Scientist: Our target is an anti-sigma factor antagonist from an Actinomycetes bacterium, perhaps only one domain of it. What stands out in its binding site is a lone aromatic side chain, a phenylalanine on a loop, with arginines, acids and leucines spread around it. The binder is a 71-residue minibinder built from three helices. Here are both sequences.

Target: MSCDAAAFDCHKTGRVPVSMTSLSLETREEEGTVRIAVSGELDLSSALTFDEELRRAERGKPGTLVLDLRRLRFMDSTGLRLIMSAQARARTRGQRLAIVQGGDAIRRIFRLAGVNRRLEIVDHPSAVLGKTA

Starting binder: PPGLTPDEQIRFTILDLASIARYARRYIARGEAPPAMRRLVARLEPKYVRRFRAQAEADPELLRRAVREIL

Here is the predicted structure of the unmutated complex.
Amino acid sequence: MSCDAAAFDCHKTGRVPVSMTSLSLETREEEGTVRIAVSGELDLSSALTFDEELRRAERGKPGTLVLDLRRLRFMDSTGLRLIMSAQARARTRGQRLAIVQGGDAIRRIFRLAGVNRRLEIVDHPSAVLGKTA
Amino acid sequence: PPGLTPDEQIRFTILDLASIARYARRYIARGEAPPAMRRLVARLEPKYVRRFRAQAEADPELLRRAVREIL
């Protein structure tokens, strides 16, 4: 056993991260379209990670940004506010933002907030990637 | 987010309150709100909280639906 393998245990602050949520993001770029597939939970604890990925995708200046929520299990008001802010930025910049609809729980959050009409919501990414514009 | 109608702002206030309730259950034993919950509380606008209370008095199921949708 090399000393290097054991060294990662030698000195830590004693803090073991306790994940209260888990968020996974997968970003693909296809011909001026960037799609971020969002999995897990988008809430207070994961909001900064999500916002950082949003801003990075926006800096590439895509014509279309797609947030694919099909694998998102939970979203709170913080997550929803980030999506609404992204929509406002896209409008100002002449970019298209589209949302691939999540499951029942996510749909209920959008409905409760009453913002469905402010967002382009589609059932599948092919509705946006199929050269409609 | 700018540009929300008053009705949308009230609905976001309802969502903020439900989110706070969800996180309060997780952190009650610690005796203080986590930093993320403090930021959420700081977003609450008193006039929309008051409007939610008035609506909740007129419709007792309003709070139950909002909590169920979040929690």
């Amino acid at each position: 056993m090399s000393c290097d393998a054991a060294a990662f245990d030698c000195h830590k602050t004693g803090r073991v991260p306790v994940s209260m949520t888990s968020l996974s993001l997968e970003t693909r770029e296809e011909e001026g379209t960037v799609r971020i597939a969002v999995s897990g939970e988008l809430d207070l604890s994961s909001a900064l990670t999500f916002d950082e990925e949003l801003r990075r995708a926006e800096r590439g200046k895509p014509g279309t940004l797609v947030l694919d929520l099909r694998r998102l299990r939970f979203m709170d008001s913080t997550g929803l506010r980030l999506i609404m802010s992204a929509q406002a930025r896209a409008r100002t910049r002449g970019q298209r933002l589209a949302i691939v609809q999540g499951g029942d729980a996510i749909r209920r959050i959008f409905r409760l907030a009453g913002v469905n009409r402010r967002l382009e919501i589609v059932d599948h990414p092919s509705a946006v990637l199929g050269k409609t514009a | 987010p700018p540009g929300l109608t008053p009705d949308e702002q009230i609905r976001f206030t309802i969502l903020d309150l439900a989110s706070i309730a969800r996180y309060a259950r997780r952190y009650i034993a610690r005796g203080e709100a986590p930093p993320a919950m403090r930021r959420l509380v700081a977003r609450l606008e008193p006039k929309y909280v008051r409007r939610f209370r008035a609506q909740a008095e007129a419709d007792p199921e309003l709070l139950r639906r909002a909590v169920r949708e979040i929690l």

Colleague: That phenylalanine is the target's Phe74. On one side are acidic Glu41 and Asp43 with Leu44; on the other are Asp76, Ser77 and Arg81, then a stretch from Arg108 to Arg118. The binder's helix 1 covers most of this. In the starting model, binder Asp16 pairs with target Arg81, Glu8 with Arg118, and Phe12 sits in a greasy pocket lined by Leu80, Ala113 and Val115. Every pose and verdict here is a prediction model's opinion of the interface, not a laboratory measurement.

Scientist: Then the starting design is the baseline. The first trial changes arginine 22 to valine, on helix 1. What happens?

Colleague: Predicted binding is stronger, so valine 22 is carried forward. In the starting model Arg22 rests against target Phe74 but forms no salt bridge. Val22 keeps the Phe74 contact, perhaps because a small nonpolar side chain can meet an aromatic ring without bringing a charge along. Elsewhere, binder Arg26 gains a salt bridge with target Glu41, and Ser19 gains a hydrogen bond to the backbone of Ser77.

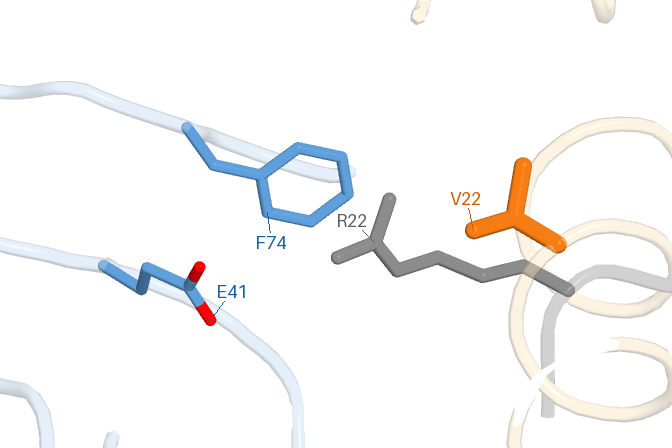
Arginine 22 to valine, with the old side chain in gray, the new one in orange, and target residues Glu41 and Phe74 in blue. These views use one predicted model apiece and draw its polar contacts as dashes; a bond that most other predictions lack is treated as absent in the text.

Scientist: The next trial starts from that baseline and makes three edits: glutamate 8 to glutamine and valine 22 back to arginine, both on helix 1, and glutamate 32 to leucine, in the loop after it.

Colleague: The modelled interface improves by a large margin, and all three edits join the baseline. Glu8 had a salt bridge with target Arg118; Gln8 hydrogen-bonds to Arg118 and also to the backbone of Gly114. Arg22 now bridges to both Glu41 and Asp43 while still touching Phe74, as a positive charge beside two acids plausibly would. Leu32 reaches nothing on the target. The pose shifts too, so the credit can't be divided among the three.

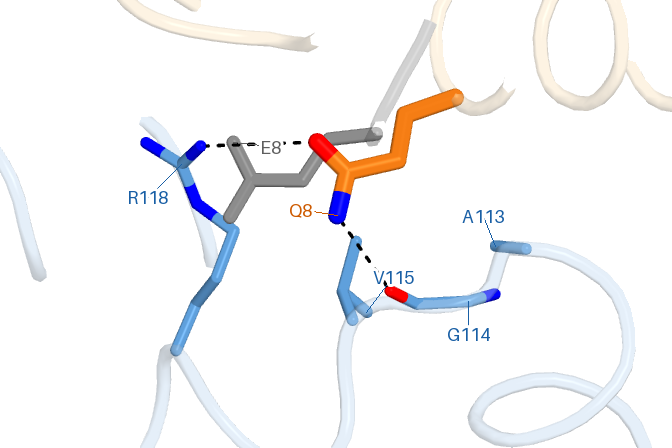
Glutamate 8 to glutamine, shown with target residues Ala113, Gly114, Val115 and Arg118.

Scientist: Now a single edit on helix 1: tyrosine 23 to phenylalanine. It removes only a hydroxyl.

Colleague: Predicted affinity stays about level, and the baseline keeps its tyrosine. Tyr23 lies against target Leu44 and Ser45 with no hydrogen bond in the baseline model. Phe23 holds both contacts and adds Met20. The likely inference is that the aromatic ring matters here and the hydroxyl adds little.

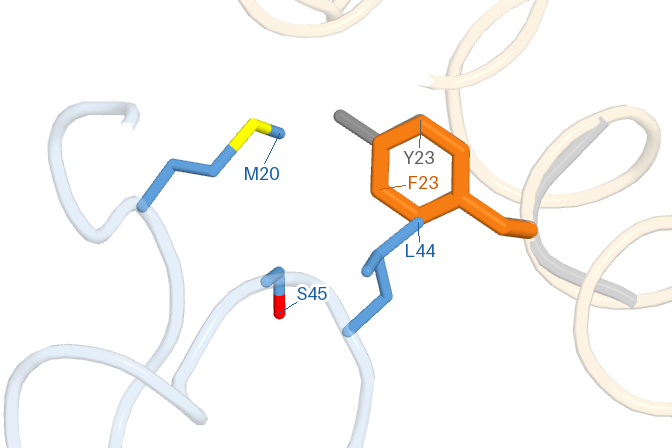
Tyrosine 23 to phenylalanine, with the old binder laid onto the new pose and target residues Met20, Leu44 and Ser45 drawn.

Scientist: Next, three edits together: proline 1 to isoleucine at the very start of the chain, glutamine 8 back to glutamate, and arginine 38 to lysine on helix 2.

Colleague: There is no real change in predicted binding, so the baseline stands. Ile1 keeps the contact with target Met84 and adds one with Arg81. Glu8 regains its salt bridge with Arg118 but gives up the hydrogen bond to Gly114's backbone. Lys38, like the arginine before it, touches nothing. Pro2 also loses its backbone hydrogen bond to Arg118. A charged partner and a polar one may both suit Arg118, though small effects could be cancelling within the set.

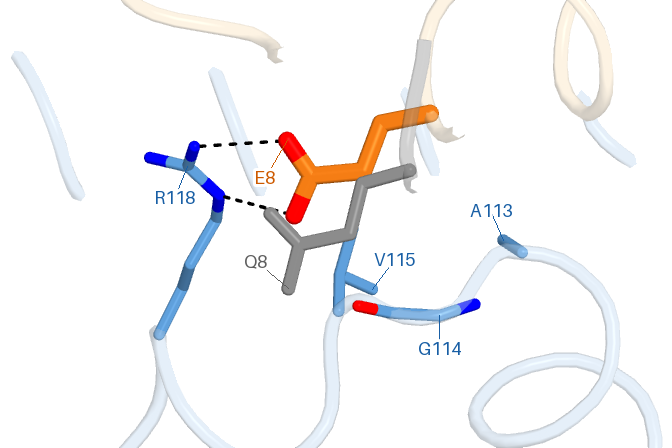
Glutamine 8 to glutamate, shown with target residues Ala113, Gly114, Val115 and Arg118.

Scientist: Another set of three: proline 1 to serine, serine 19 to alanine in the middle of helix 1, and tyrosine 23 to phenylalanine again.

Colleague: The set is predicted to destabilize the complex badly, and none of it is kept. In the baseline, Ser19's side chain hydrogen-bonds to target Asp76 and to both the side chain and the backbone of Ser77. Ala19 only rests against Asp76, since it has no polar group to offer. Ser1 loses Met84, and Pro2's hydrogen bond to Arg118 goes as well. Phe23 looks an unlikely culprit after its own trial, but this set alone can't separate proline 1 from serine 19.

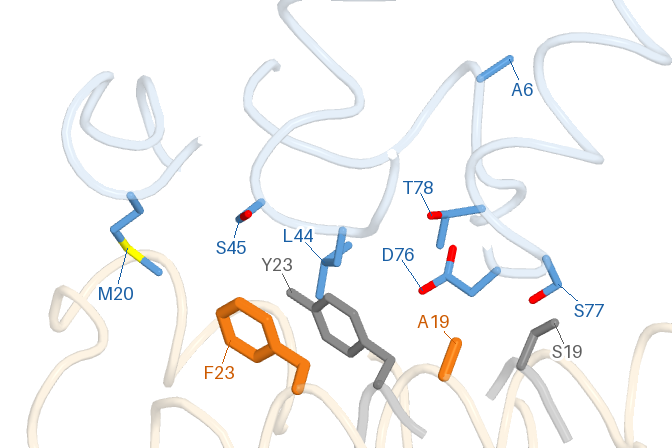
Serine 19 to alanine and tyrosine 23 to phenylalanine, shown with target residues Ala6, Met20, Leu44, Ser45, Asp76, Ser77 and Thr78.

Scientist: What about glutamine 8 to glutamate, proline 34 to phenylalanine in the loop between helices 1 and 2, and isoleucine 70 to tyrosine near the end of helix 3?

Colleague: Predicted affinity falls sharply, and the baseline is unchanged. Glu8 makes the same salt bridge with Arg118 as before. Phe34 has no target contact, and neither did the proline. Tyr70 leaves Leu112, where Ile70 sat, and lands against Asp76 and Ile109; it may simply be too large for the isoleucine's place. The pose moves, and Leu15 loses its backbone hydrogen bond to Ser77. The blame stays shared.

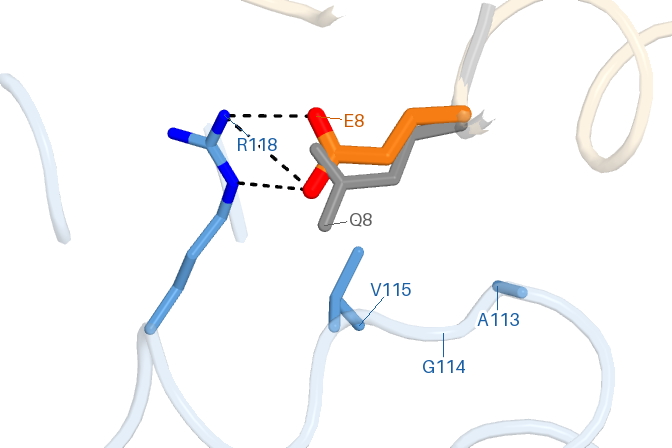
Glutamine 8 to glutamate, shown with target residues Ala113, Gly114, Val115 and Arg118.

Scientist: Let's take serine 19 to alanine by itself.

Colleague: Predicted binding is much weaker, and serine stays. This trial isolates the position: the hydrogen bonds to target Asp76 and Ser77 vanish, and only the contact with Asp76 survives. Arg26 picks up a salt bridge with Asp43, which evidently doesn't compensate. The inference is that this polar spot on the target needs a polar partner.

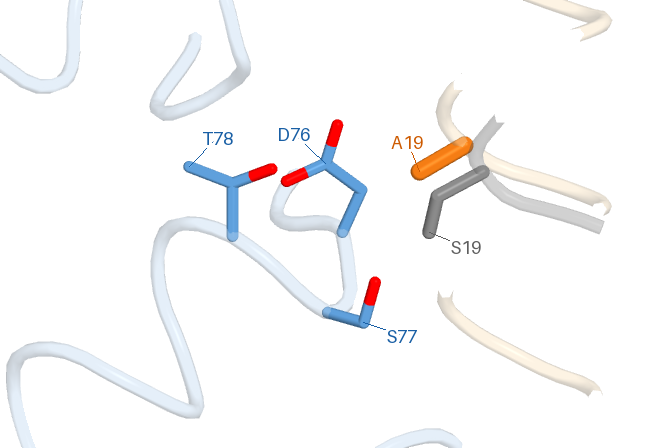
Serine 19 to alanine, shown with target residues Asp76, Ser77 and Thr78.

Scientist: Away from helix 1, then: leucine 32 to alanine, proline 34 to tryptophan, and methionine 37 to valine at the start of helix 2.

Colleague: The modelled interface deteriorates heavily, so the baseline holds. Met37 touches target Leu44, and Val37 does not, perhaps because it is shorter. Positions 32 and 34 have no target contact before or after. The pose shifts, and Ser19 loses its hydrogen bond to Asp76. Which edit sets this off can't be told.

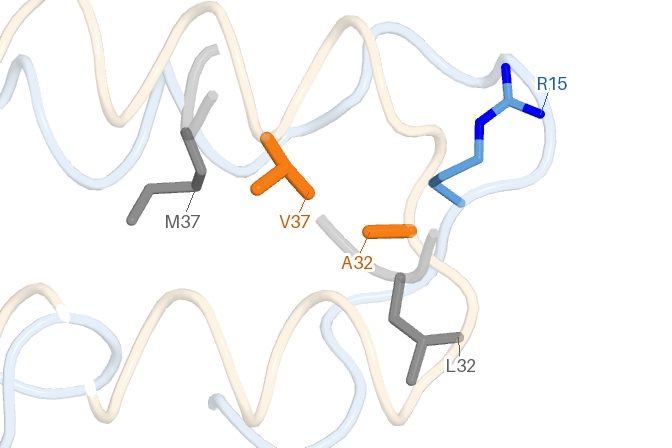
Leucine 32 to alanine and methionine 37 to valine, with the old binder laid onto the new pose and target residue Arg15 drawn.

Scientist: Next come tyrosine 23 to threonine, leucine 32 to methionine, and isoleucine 70 to leucine.

Colleague: Much weaker predicted binding again, and nothing carries forward. Thr23 still meets target Leu44 but loses Ser45, and it has no ring to spread over that surface, a plausible part of the cost. Leu70 keeps the contact with Leu112, and Met32 touches nothing. In the shifted pose, Ser19 loses its hydrogen bonds to Ser77, and Met37 loses Leu44. The three edits remain entangled.

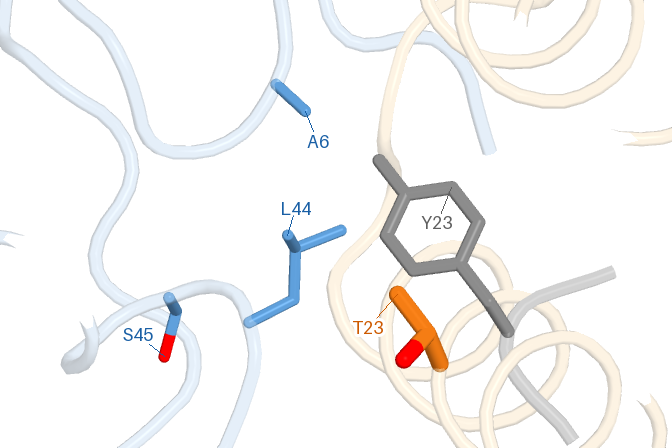
Tyrosine 23 to threonine, shown with target residues Ala6, Leu44 and Ser45.

Scientist: Serine 19 to alanine returns, now with isoleucine 28 to valine on helix 1 and glutamate 57 to arginine on helix 2.

Colleague: This set is predicted to destabilize the complex, again by a large margin. Ala19 drops the same hydrogen bonds to Asp76 and Ser77, and that edit alone was already costly. Val28 and Arg57 don't meet the target, so their own effects stay unknown. Tyr23 gains a hydrogen bond to Asp43 in the new pose, without rescuing the prediction. The baseline remains.

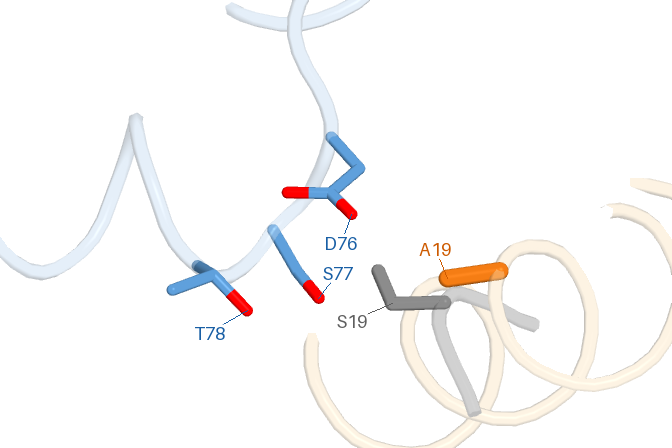
Serine 19 to alanine, shown with target residues Asp76, Ser77 and Thr78.

Scientist: And serine 19 to alanine with two helix 2 edits, alanine 36 to serine and arginine 51 to glutamate?

Colleague: Predicted affinity drops steeply, and the baseline is kept. Arg51 sits near target Arg81, like charge facing like, and Glu51 removes that clash yet forms no steady contact. Ser36 touches nothing. Ala19 has lost its hydrogen bonds once more, so the missing polar group is again the plainest suspect, though the other two edits aren't cleared.

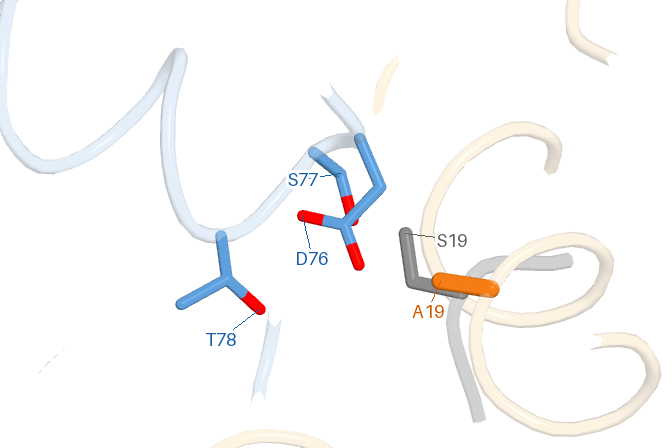
Serine 19 to alanine, shown with target residues Asp76, Ser77 and Thr78.

Scientist: A single edit now, aspartate 16 to glutamate on helix 1. The charge is the same and the side chain slightly longer.

Colleague: Predicted binding is far weaker, and aspartate stays. Asp16 forms a salt bridge with target Arg81 and a hydrogen bond to Ser77's side chain, while its backbone hydrogen-bonds to Ser77 too. With Glu16 the model can't settle on a trustworthy arrangement, so there are no new contacts to read. As charge is unchanged, the extra length is the likely problem.

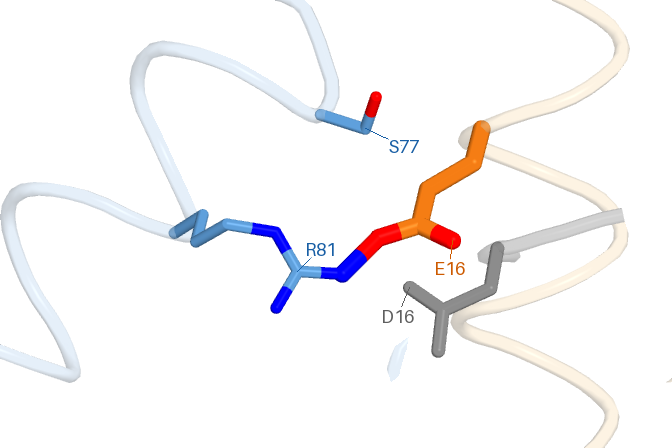
Aspartate 16 to glutamate, shown with target residues Ser77 and Arg81.

Scientist: Then glycine 3 to alanine in the opening loop, arginine 26 to leucine on helix 1, and valine 41 to leucine on helix 2.

Colleague: The modelled interface is much worse, and the baseline doesn't move. Ala3 keeps the backbone hydrogen bond to target Arg118. Leu26 can't replace Arg26's salt bridge with Glu41, because it carries no charge. Val41 has only a marginal contact with Leu44, and Leu41 has none. Pro1 also lets go of Met84 as the pose shifts. Losing the salt bridge is a reasonable suspect, but not an isolated one.

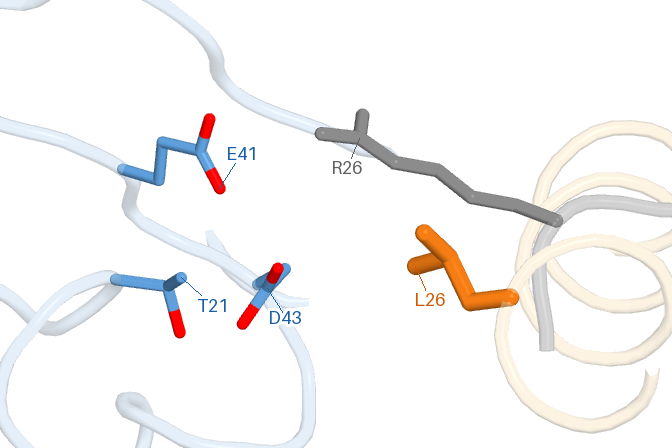
Arginine 26 to leucine, shown with target residues Thr21, Glu41 and Asp43.

Scientist: Leucine 4 to isoleucine, alone, just ahead of helix 1?

Colleague: A large fall in predicted affinity, so leucine remains. Leu4 lies along target Arg118. For Ile4 the model gives no dependable pose, which leaves nothing to compare. The two side chains are equally greasy and equal in size, so the difference may lie in shape, isoleucine being branched closer to the backbone.

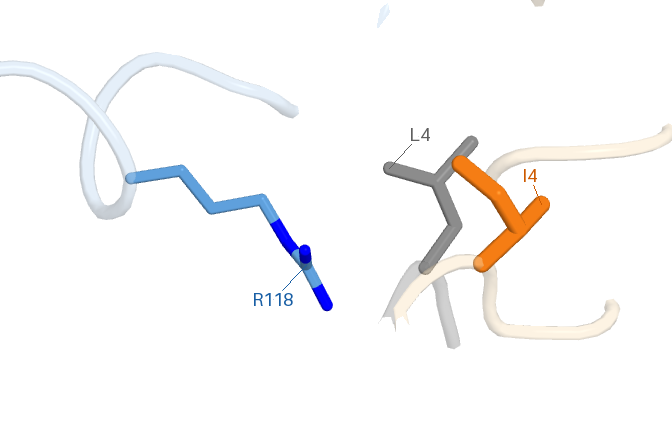
Leucine 4 to isoleucine, shown with target residue Arg118.

Scientist: Three helix 1 edits next: arginine 22 to tyrosine, tyrosine 23 to tryptophan, and tyrosine 27 to asparagine.

Colleague: Predicted binding weakens greatly, and all three are dropped. Tyr22 stays on target Phe74 but loses the salt bridges to Glu41 and Asp43, as an uncharged side chain must. Trp23 keeps Leu44 and loses Ser45. Asn27 gives up both Thr21 and Ser45. With three altered contacts and a shifted pose, no single edit can be blamed.

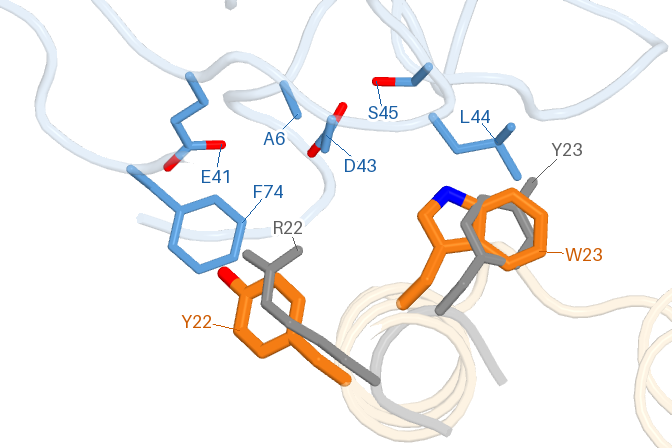
Arginine 22 to tyrosine and tyrosine 23 to tryptophan, shown with target residues Ala6, Glu41, Asp43, Leu44, Ser45 and Phe74.

Scientist: Valine 41 to alanine, by itself?

Colleague: Predicted affinity is essentially unchanged, and the baseline keeps valine. Val41 only grazes target Leu44, and Ala41 doesn't reach it. So little contact was there that trimming it probably costs almost nothing. Tyr27 gains a hydrogen bond to Ser45.

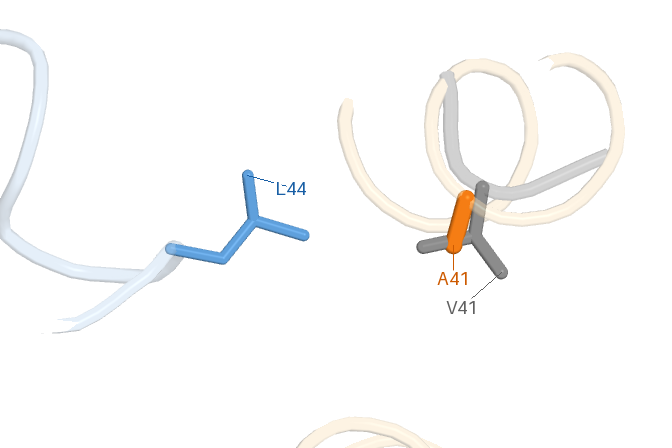
Valine 41 to alanine, shown with target residue Leu44.

Scientist: Alanine 33 to lysine, in the loop between helices 1 and 2?

Colleague: Predicted binding is much weaker, so alanine stays. Neither side chain touches the target, so nothing at position 33 itself explains the result. Farther off, the backbone hydrogen bonds from Pro2 to Arg118 and from Leu15 to Ser77 are lost, as is Ser19's to Asp76. Why a lysine in this loop would lead to that, the contacts don't say.

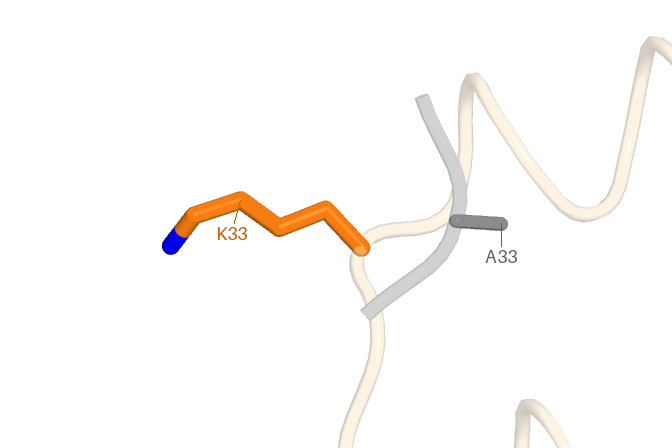
Alanine 33 to lysine, with the old binder laid onto the new pose and no target residue close enough to be drawn.

Scientist: Back to position 19, this time serine 19 to histidine. It is polar, but much bigger.

Colleague: This edit is predicted to destabilize the complex strongly, and serine holds its place. His19 still hydrogen-bonds to target Ser77, side chain and backbone, but not to Asp76. Around it, Arg22 loses its salt bridges with Glu41 and Asp43. Bulk is the probable trouble: polarity alone doesn't satisfy this site.

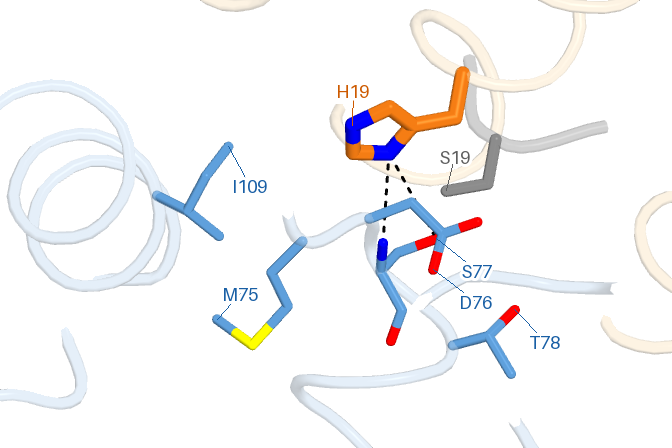
Serine 19 to histidine, shown with target residues Met75, Asp76, Ser77, Thr78 and Ile109.

Scientist: One more set: alanine 24 to arginine on helix 1, arginine 51 to glutamine on helix 2, and alanine 66 to valine on helix 3.

Colleague: The prediction barely moves, and the baseline stays as it is. Gln51 takes away the like charge near target Arg81, but makes no contact of its own. Arg24 and Val66 don't reach the target either. Edits this far from the contacts may have little to change, though opposing effects can't be excluded.

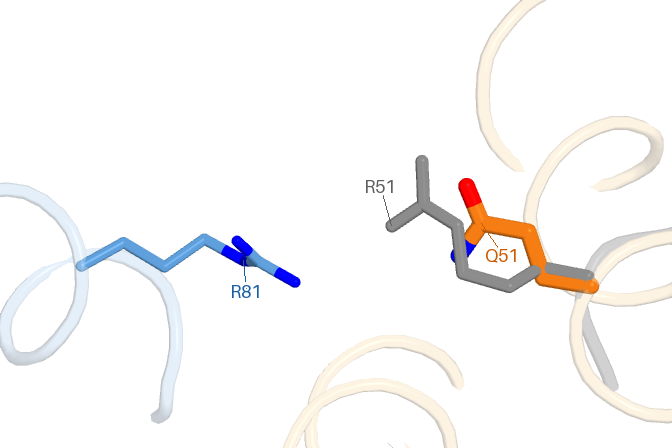
Arginine 51 to glutamine, shown with target residue Arg81.

Scientist: So which design ends up on top?

Colleague: The one from the second trial, predicted to bind far better than the start. Because arginine 22 came back, it differs from the starting design only by glutamine 8 and leucine 32.

Final binder: PPGLTPDQQIRFTILDLASIARYARRYIARGLAPPAMRRLVARLEPKYVRRFRAQAEADPELLRRAVREIL

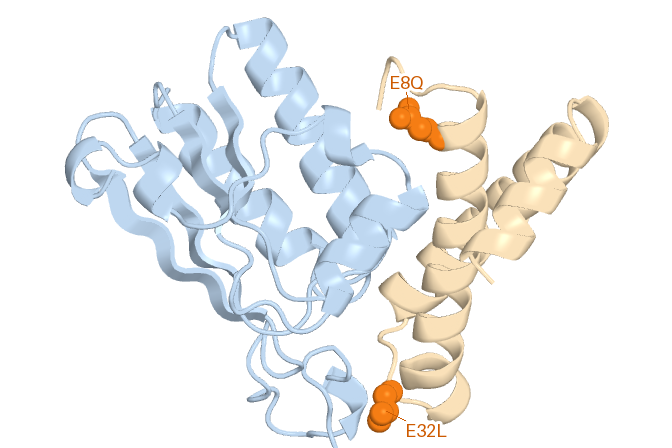
The whole final complex, with the target in pale blue, the binder in pale orange, and the side chains that differ from the start as orange spheres.

Scientist: What does this target want from a binder, then?

Colleague: The predictions favor a helix 1 with exact polar contacts. Position 19 is the clearest case: a small side chain that hydrogen-bonds to Asp76 and Ser77. Alanine is too bare and histidine probably too big. Position 16 wants aspartate for Arg81 and Ser77, not the longer glutamate. Position 4 wants leucine against Arg118, not isoleucine.

Scientist: And where is there more freedom?

Colleague: Position 23 accepts tyrosine or phenylalanine over Leu44 and Ser45; threonine and tryptophan appear only in sets that fail, so they are doubtful. Position 8 faces Arg118 and seems to take glutamine or glutamate, though glutamate was never tried alone against the final design. Valine 41 can shrink to alanine.

Scientist: What about the acidic corner, Glu41 and Asp43?

Colleague: Arginines at 22 and 26 suit it by charge. Valine 22 did beat arginine in the starting design, so the benefit of arginine 22 may depend on its surroundings, and arginine 26 was replaced only within a set. Keeping methionine 37 on Leu44 and isoleucine 70 on Leu112 is prudent for the same reason: their replacements fared badly, but always in company.

Scientist: And what should be avoided?

Colleague: Removing serine 19's hydrogen bonds, lengthening aspartate 16, reshaping leucine 4, and putting lysine at position 33, even though that loop never touches the target. A residue without contacts isn't necessarily free to change.